# A helical minibinder against a death-on-curing family toxin

The starting design was a 63-residue minibinder that laid two helices against its target, a type II toxin-antitoxin system death-on-curing family toxin from Actinomycetes. All structures and binding effects described here were computed, not measured.

Target sequence, possibly a single domain of the toxin: MTVFLDLEDATEQLRYLGFHARDLGLLESCLARPKTSLFGEDAYPARSLKAAALMHSVVTSHPLIDGNKRTAWALMITFMLLNGFEIVAETEDAFDFVLAVATQNLDLEGIAAWIDTHAVAVTV

Starting binder sequence: MKKESKREKRKRLFRIYLGFRKVLISIILRYIERNGKGDSEKVRKRFKKVAFRVFKQIIKIKI

Backbone model:
């Protein structure tokens, strides 16, 4: 069963990073996007697609005053860890990926594909 | 606005990192306890390393 990151945990993580919501309701909507259901069906059935939806919503709706790119990365990582996967990437590759997401140079499926190819199962 | 020394910047970033690490590990441990849990000491060691790598990436993305 998929574990979703809630608003309380997300805001606590962001508070320590020094980021503040411009619109708390908008941030909550971003966190809810991976749960989206259409006519009783999961809109984002794959874990990596859920993570991609989370990242995409943060970079497109800008729920924070500052740090939206960094937040998209941090929240995606936390979501994947909660669901048993570590994202393994060199720092330069992570930077390029986040920039591609933020500049709309990857669509949702492209974001999910990147996440899939860098996800490593963790034994906990 | 104001220029931090290298030492001041390193101290500030380390404090931020420690907070980020604490919350990340806390979130993960809560999940692990619900799902049958492993060895919490091994989990803490592993996720300290994860938190450090992720934090370095977060700093880079700011640039």
């Amino acid at each position: 069963m998929t574990v979703f990151l809630d608003l309380e945990d997300a805001t606590e993580q962001l508070r320590y990073l020094g980021f503040h919501a411009r619109d708390l309701g908008l941030l909550e909507s971003c966190l809810a996007r991976p749960k989206t259901s259409l006519f009783g069906e999961d809109a984002y059935p794959a874990r990596s697609l859920k993570a991609a939806a989370l990242m995409h919503s943060v970079v497109t709706s800008h729920p924070l005053i500052d740090g939206n790119k960094r937040t998209a990365w941090a929240l995606m990582i936390t979501f994947m860890l909660l669901n048993g996967f570590e994202i393994v990437a060199e720092t330069e590759d992570a930077f390029d990926f986040v920039l591609a997401v933020a500049t709309q140079n990857l669509d949702l499926e492209g974001i999910a594909a990147w996440i899939d190819t860098h996800a490593v199962a963790v034994t906990v | 606005m104001k220029k931090e020394s290298k030492r001041e910047k390193r101290k500030r970033l380390f404090r931020i990192y420690l907070g980020f690490r604490k919350v990340l590990i806390s979130i993960i441990l809560r999940y692990i306890e619900r799902n049958g849990k492993g060895d919490s000491e091994k989990v803490r060691k592993r996720f300290k390393k994860v938190a450090f790598r992720v934090f370095k990436q977060i700093i880079k993305i700011k640039i």

On helix 1, binder I16, F20 and V23 covered the target helix spanning E12 to L17, while binder L24, I27, I28 and Y31 gathered around target L81 and L82. On helix 2, binder Q57, I58 and I61 sat around target R70 and W73. Salt bridges joined binder R30 to target D9, and binder R46 and R53 to target E86.

Each design was made from, and compared with, the best one so far, called the working design.

## Design 1: I27→R

Binder I27, in helix 1, rested against target D9 and L82. The predicted result of I27→R was that binding deteriorated sharply. No reliable pose emerged, and the substitution was dropped. Although arginine could in principle pair with D9, a charge beside nonpolar L82 probably cost more than it offered.

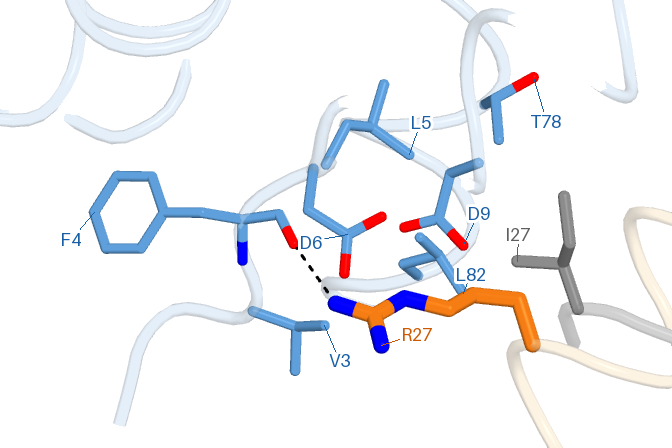
I27→R near target D9, T78 and L82, with the old side chain gray, the new one orange and target residues blue. The close-ups each come from a single predicted structure, whose polar contacts are dashed; the text follows the consensus of the predictions, so the two can differ.

## Design 2: Q57→H

Binder Q57, in helix 2, hydrogen-bonded to target W73 and the A89 backbone, and touched T91 and A94. With Q57→H, the modelled complex seemed far more loosely bound. Its geometry was uncertain, but a rigid histidine ring may be unable to reproduce the hydrogen bonds of glutamine's amide. Glutamine stayed.

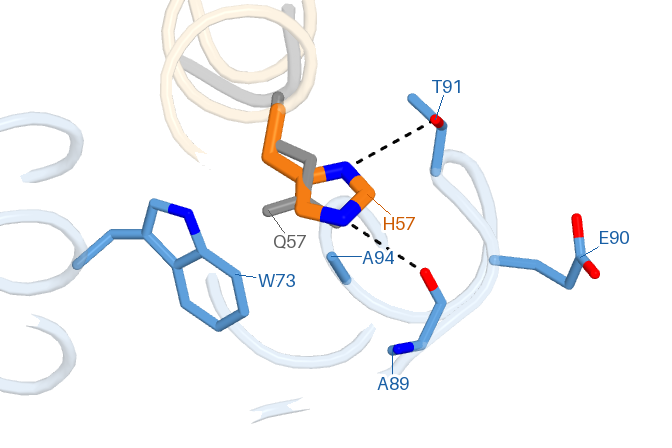
Q57→H with target W73, A89, T91 and A94.

## Design 3: F20→N and I58→Q

Binder F20, in helix 1, contacted target Q13 and L17, while binder I58, in helix 2, met target L17 and R70. Together, F20→N and I58→Q gave a much poorer predicted binder than the working design. It could not be placed confidently and was set aside. Polar amides probably deprived L17 of its nonpolar cover, although neither substitution could be blamed individually.

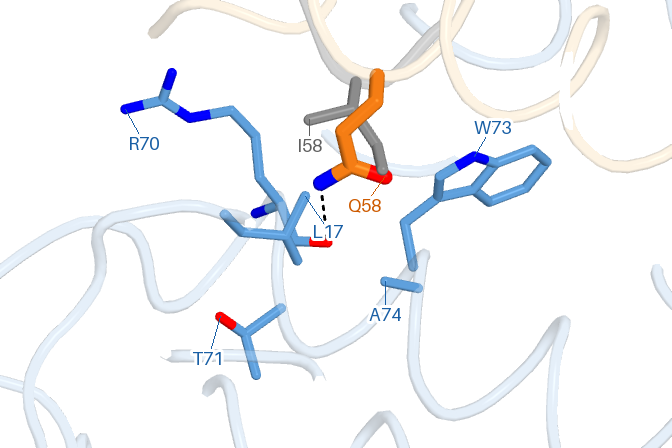
I58→Q with target L17, R70 and W73.

## Design 4: G19→L

Binder G19, in helix 1, only grazed target Y16. G19→L was predicted to bind more loosely than the working design. Leucine packed against Y16, but binder Q57 lost its hydrogen bond to target W73. The added bulk may have shifted the binder enough to disturb that distant contact, and glycine was retained.

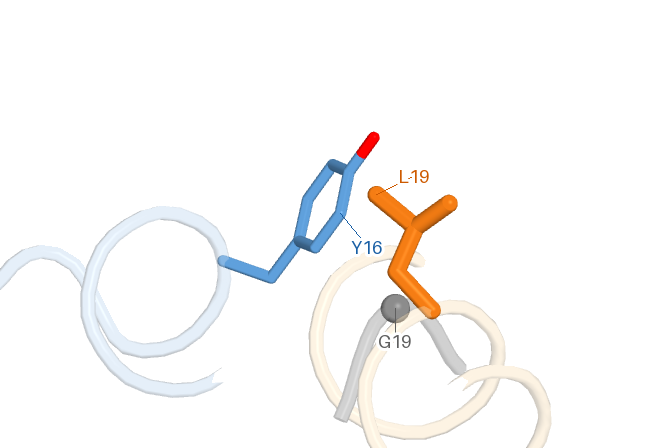
G19→L beside target Y16.

## Design 5: G19→W and I27→E

In helix 1, G19→W replaced the glycine near target Y16, and I27→E replaced the isoleucine against target D9 and L82. The resulting binder was computed to be far looser than the working design. It had no dependable pose and was discarded. Crowding at position 19 or an acid close to D9 could each have contributed.

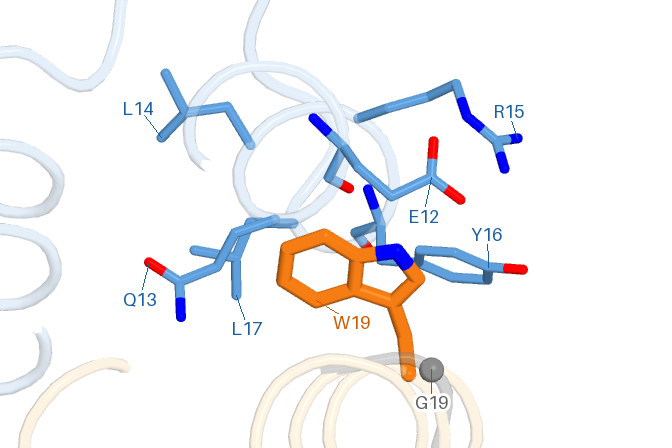
G19→W, laid onto the earlier design's pose, near target Q13, Y16 and L17.

## Design 6: I16→R and R53→K

Binder I16, in helix 1, touched target L17, and binder R53, in helix 2, paired with target E86. Modelling of I16→R with R53→K indicated essentially unaltered binding.

R16 hydrogen-bonded to the L17 backbone, while K53 kept the salt bridge and bonded to the backbone of target I87. Binder I58 gained target A74, but packing against target E86, A94 and K69 was lost. Gains and losses may have cancelled, and neither substitution was kept.

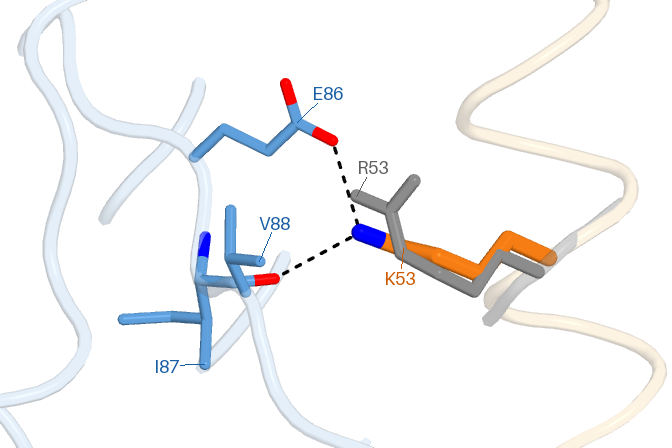
R53→K with target E86, I87 and V88.

## Design 7: L24→E and Y31→F

In helix 1, binder L24 lay against target T78 and L81, and binder Y31 against target V3 and L82. The prediction for L24→E with Y31→F was a steep decline in binding. No trustworthy pose remained, and the pair was dropped. Burying glutamate in a largely nonpolar patch seemed the likelier cause, although loss of the tyrosine hydroxyl was not tested alone.

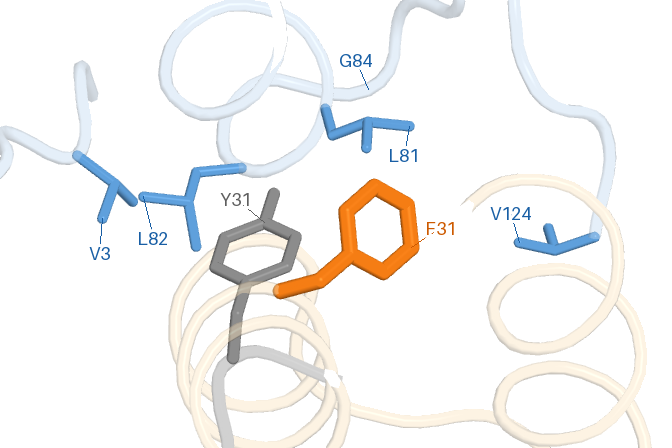
Y31→F with target V3, L81 and L82.

## Design 8: L24→P and I61→L

Binder L24 contacted target T78 and L81, while binder I61, near the end of helix 2, nestled among target K69, R70, W73, F95 and V98. With L24→P and I61→L, the computed complex appeared much more loosely bound. Its arrangement was unresolved, and both substitutions were rejected. Proline lacks a backbone amide hydrogen and may have distorted helix 1, though the leucine could also have contributed.

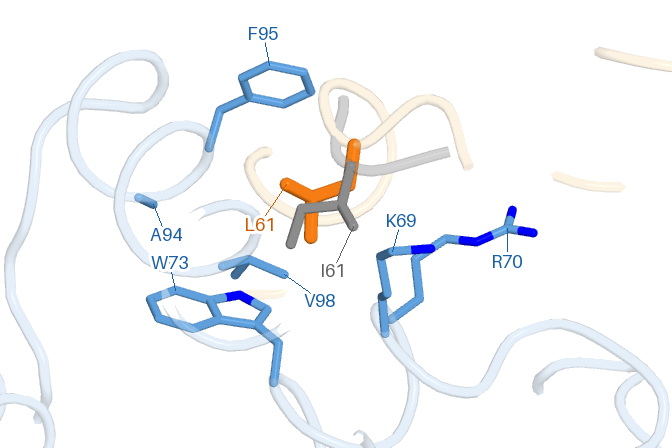
I61→L among target K69, R70, W73, F95 and V98.

## Design 9: I61→V

I61→V removed one carbon from the binder side chain lodged between the target helices bearing W73 and F95. This was expected to be a far poorer binder than the working design.

Valine still reached target R70 and V98, but not K69, W73 or F95. Although binder I58 gained target A74, binder Q57 lost its W73 hydrogen bond and A94 contact. Valine apparently underfilled the site, and isoleucine stayed.

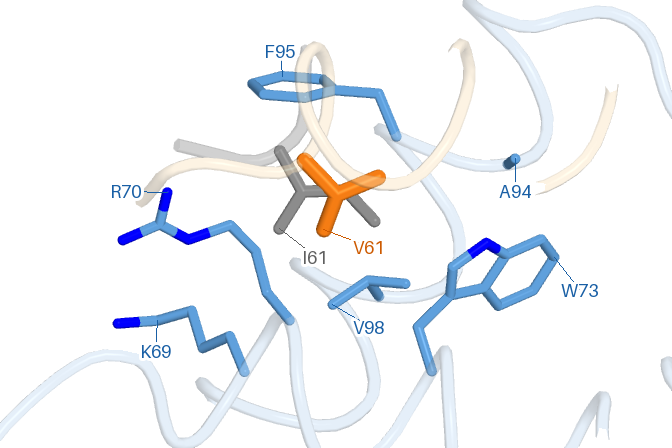
I61→V among target K69, R70, W73, F95 and V98.

## Design 10: I28→A

Binder I28, in helix 1, leaned on target L81. I28→A came out far looser than the working design in the prediction. Alanine merely brushed target L82, and the hydrogen bond from binder Q57 to target W73 disappeared. The larger side chain probably helped seat the whole binder, and it was retained.

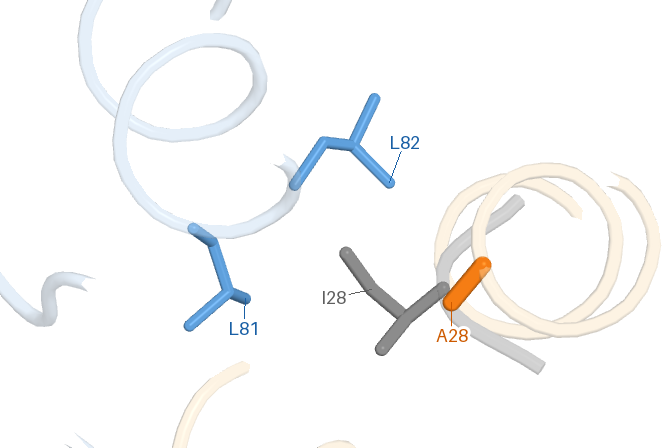
I28→A beside target L81 and L82.

## Design 11: K60→Y

Binder K60, in helix 2, lay along target T91 and F95. With K60→Y, the resulting binder was predicted to be about as tight as the working design. Tyrosine kept those neighbours and added target E92, but packing elsewhere against target E86, A94 and K69 was lost. The ring seemed to trade some contacts for others and was not adopted.

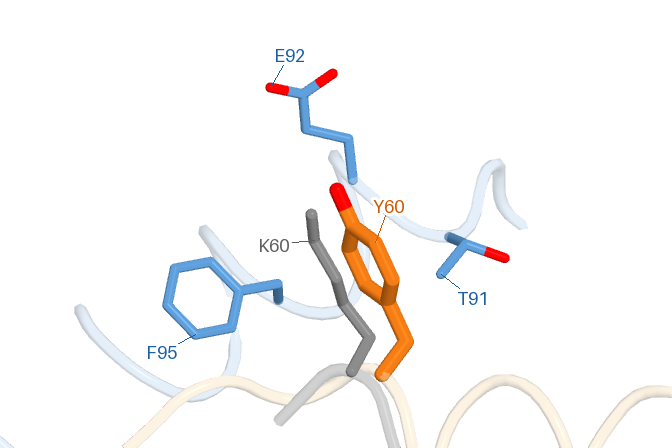
K60→Y with target T91, E92 and F95.

## Design 12: I58→L

Binder I58, in helix 2, touched target L17 and R70. Modelling of I58→L indicated improved binding. Leucine kept both contacts and also reached target W73, while binder R53 gained packing against target E86. Branching farther from the backbone probably let the same nonpolar volume fit better. I58→L entered the working design.

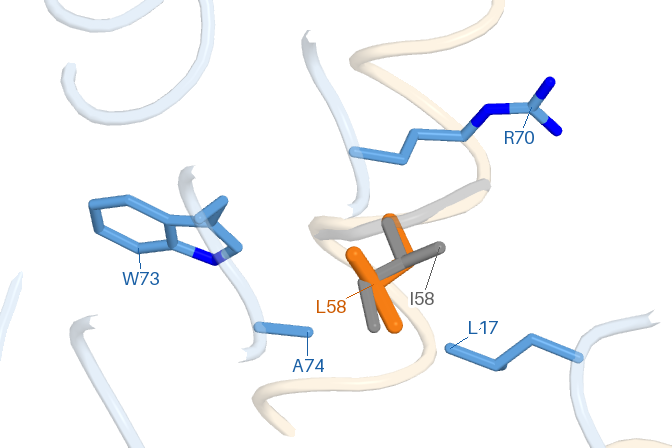
I58→L with target L17, R70, W73 and A74.

## Design 13: I61→L

In the new working design, binder I61 still met target K69, R70, W73, F95 and V98. The predicted effect of I61→L alone was that binding deteriorated.

Leucine lost K69. Binder L58 gained target A74, but binder Q57 and K60 lost target A94 and F95, respectively. Since valine had also fared poorly, the site appeared to favor both the size and shape of isoleucine, which was kept.

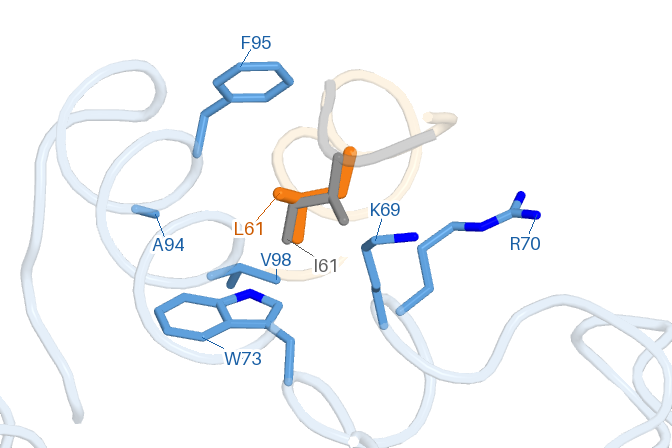
I61→L with target K69, R70, W73, A94, F95 and V98.

## Design 14: I27→R

With L58 in place, binder I27 contacted target D9, T78 and L82. With I27→R, the modelled complex seemed far more loosely bound. As before, no reliable pose emerged and the substitution was dropped. Every design with a charge here had fared badly, suggesting a need for nonpolar packing.

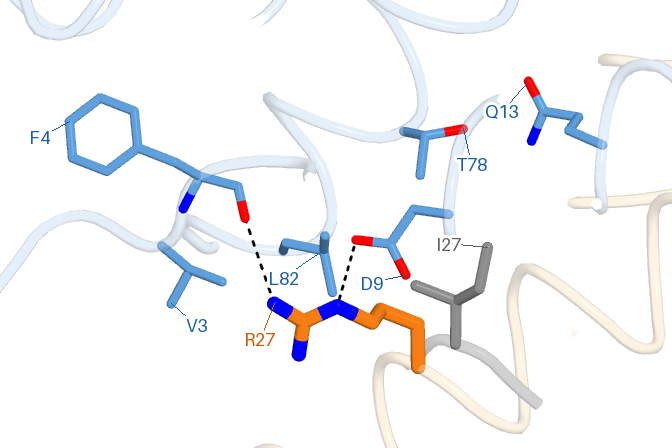
I27→R with target D9, Q13, T78 and L82.

## Design 15: R30→E

Binder R30, in helix 1, formed a salt bridge with target D9. R30→E made a much poorer predicted binder than the working design. Glutamate placed a negative charge close to D9, presumably turning attraction into repulsion, and was not carried forward.

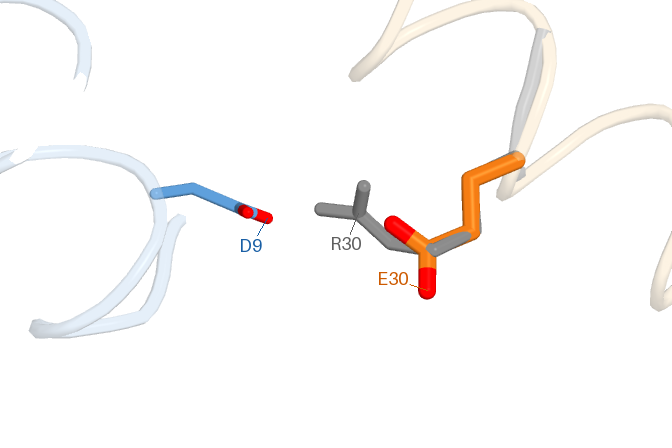
R30→E beside target D9.

## Design 16: R30→K and K62→G

Binder R30 paired with target D9, while binder K62, in helix 2, pressed against the similarly charged target R70. R30→K with K62→G was predicted to bind more tightly than the working design.

K30 preserved the salt bridge, and G62 scarcely contacted R70. Relief of repulsion was a plausible explanation, but neither substitution was tested alone. Both were kept.

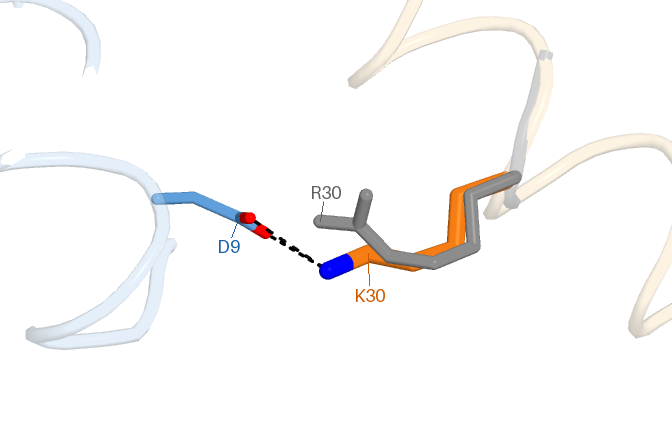
R30→K beside target D9.

## What this target wants from a binder

Design 16, carrying R30→K, I58→L and K62→G, was the best overall. Its interface was confidently modelled, and its predicted binding was far better than that of the starting design.

Final binder sequence: MKKESKREKRKRLFRIYLGFRKVLISIILKYIERNGKGDSEKVRKRFKKVAFRVFKQLIKIGI

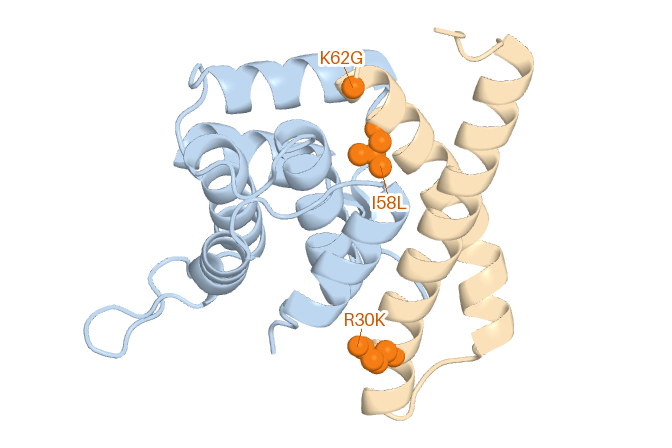
The final complex, with the target pale blue, the binder pale orange and side chains that differ from the start as orange spheres.

On helix 1, the predictions favored substantial nonpolar side chains at binder positions 27 and 28, against the target's T78, L81 and L82 patch. Paired substitutions suggested the same need at binder positions 20 and 24. On helix 2, they favored glutamine at 57 for hydrogen bonding, leucine at 58 and isoleucine at 61, all touching target W73.

The favored designs also kept positive residues at binder positions 30 and 53, facing target D9 and E86, and may have benefited from removing the positive charge at 62. The predictions argued against charge at 27, an acid at 30, bulk at 19, smaller side chains at 28 or 61 and, less certainly, glutamate or proline at 24.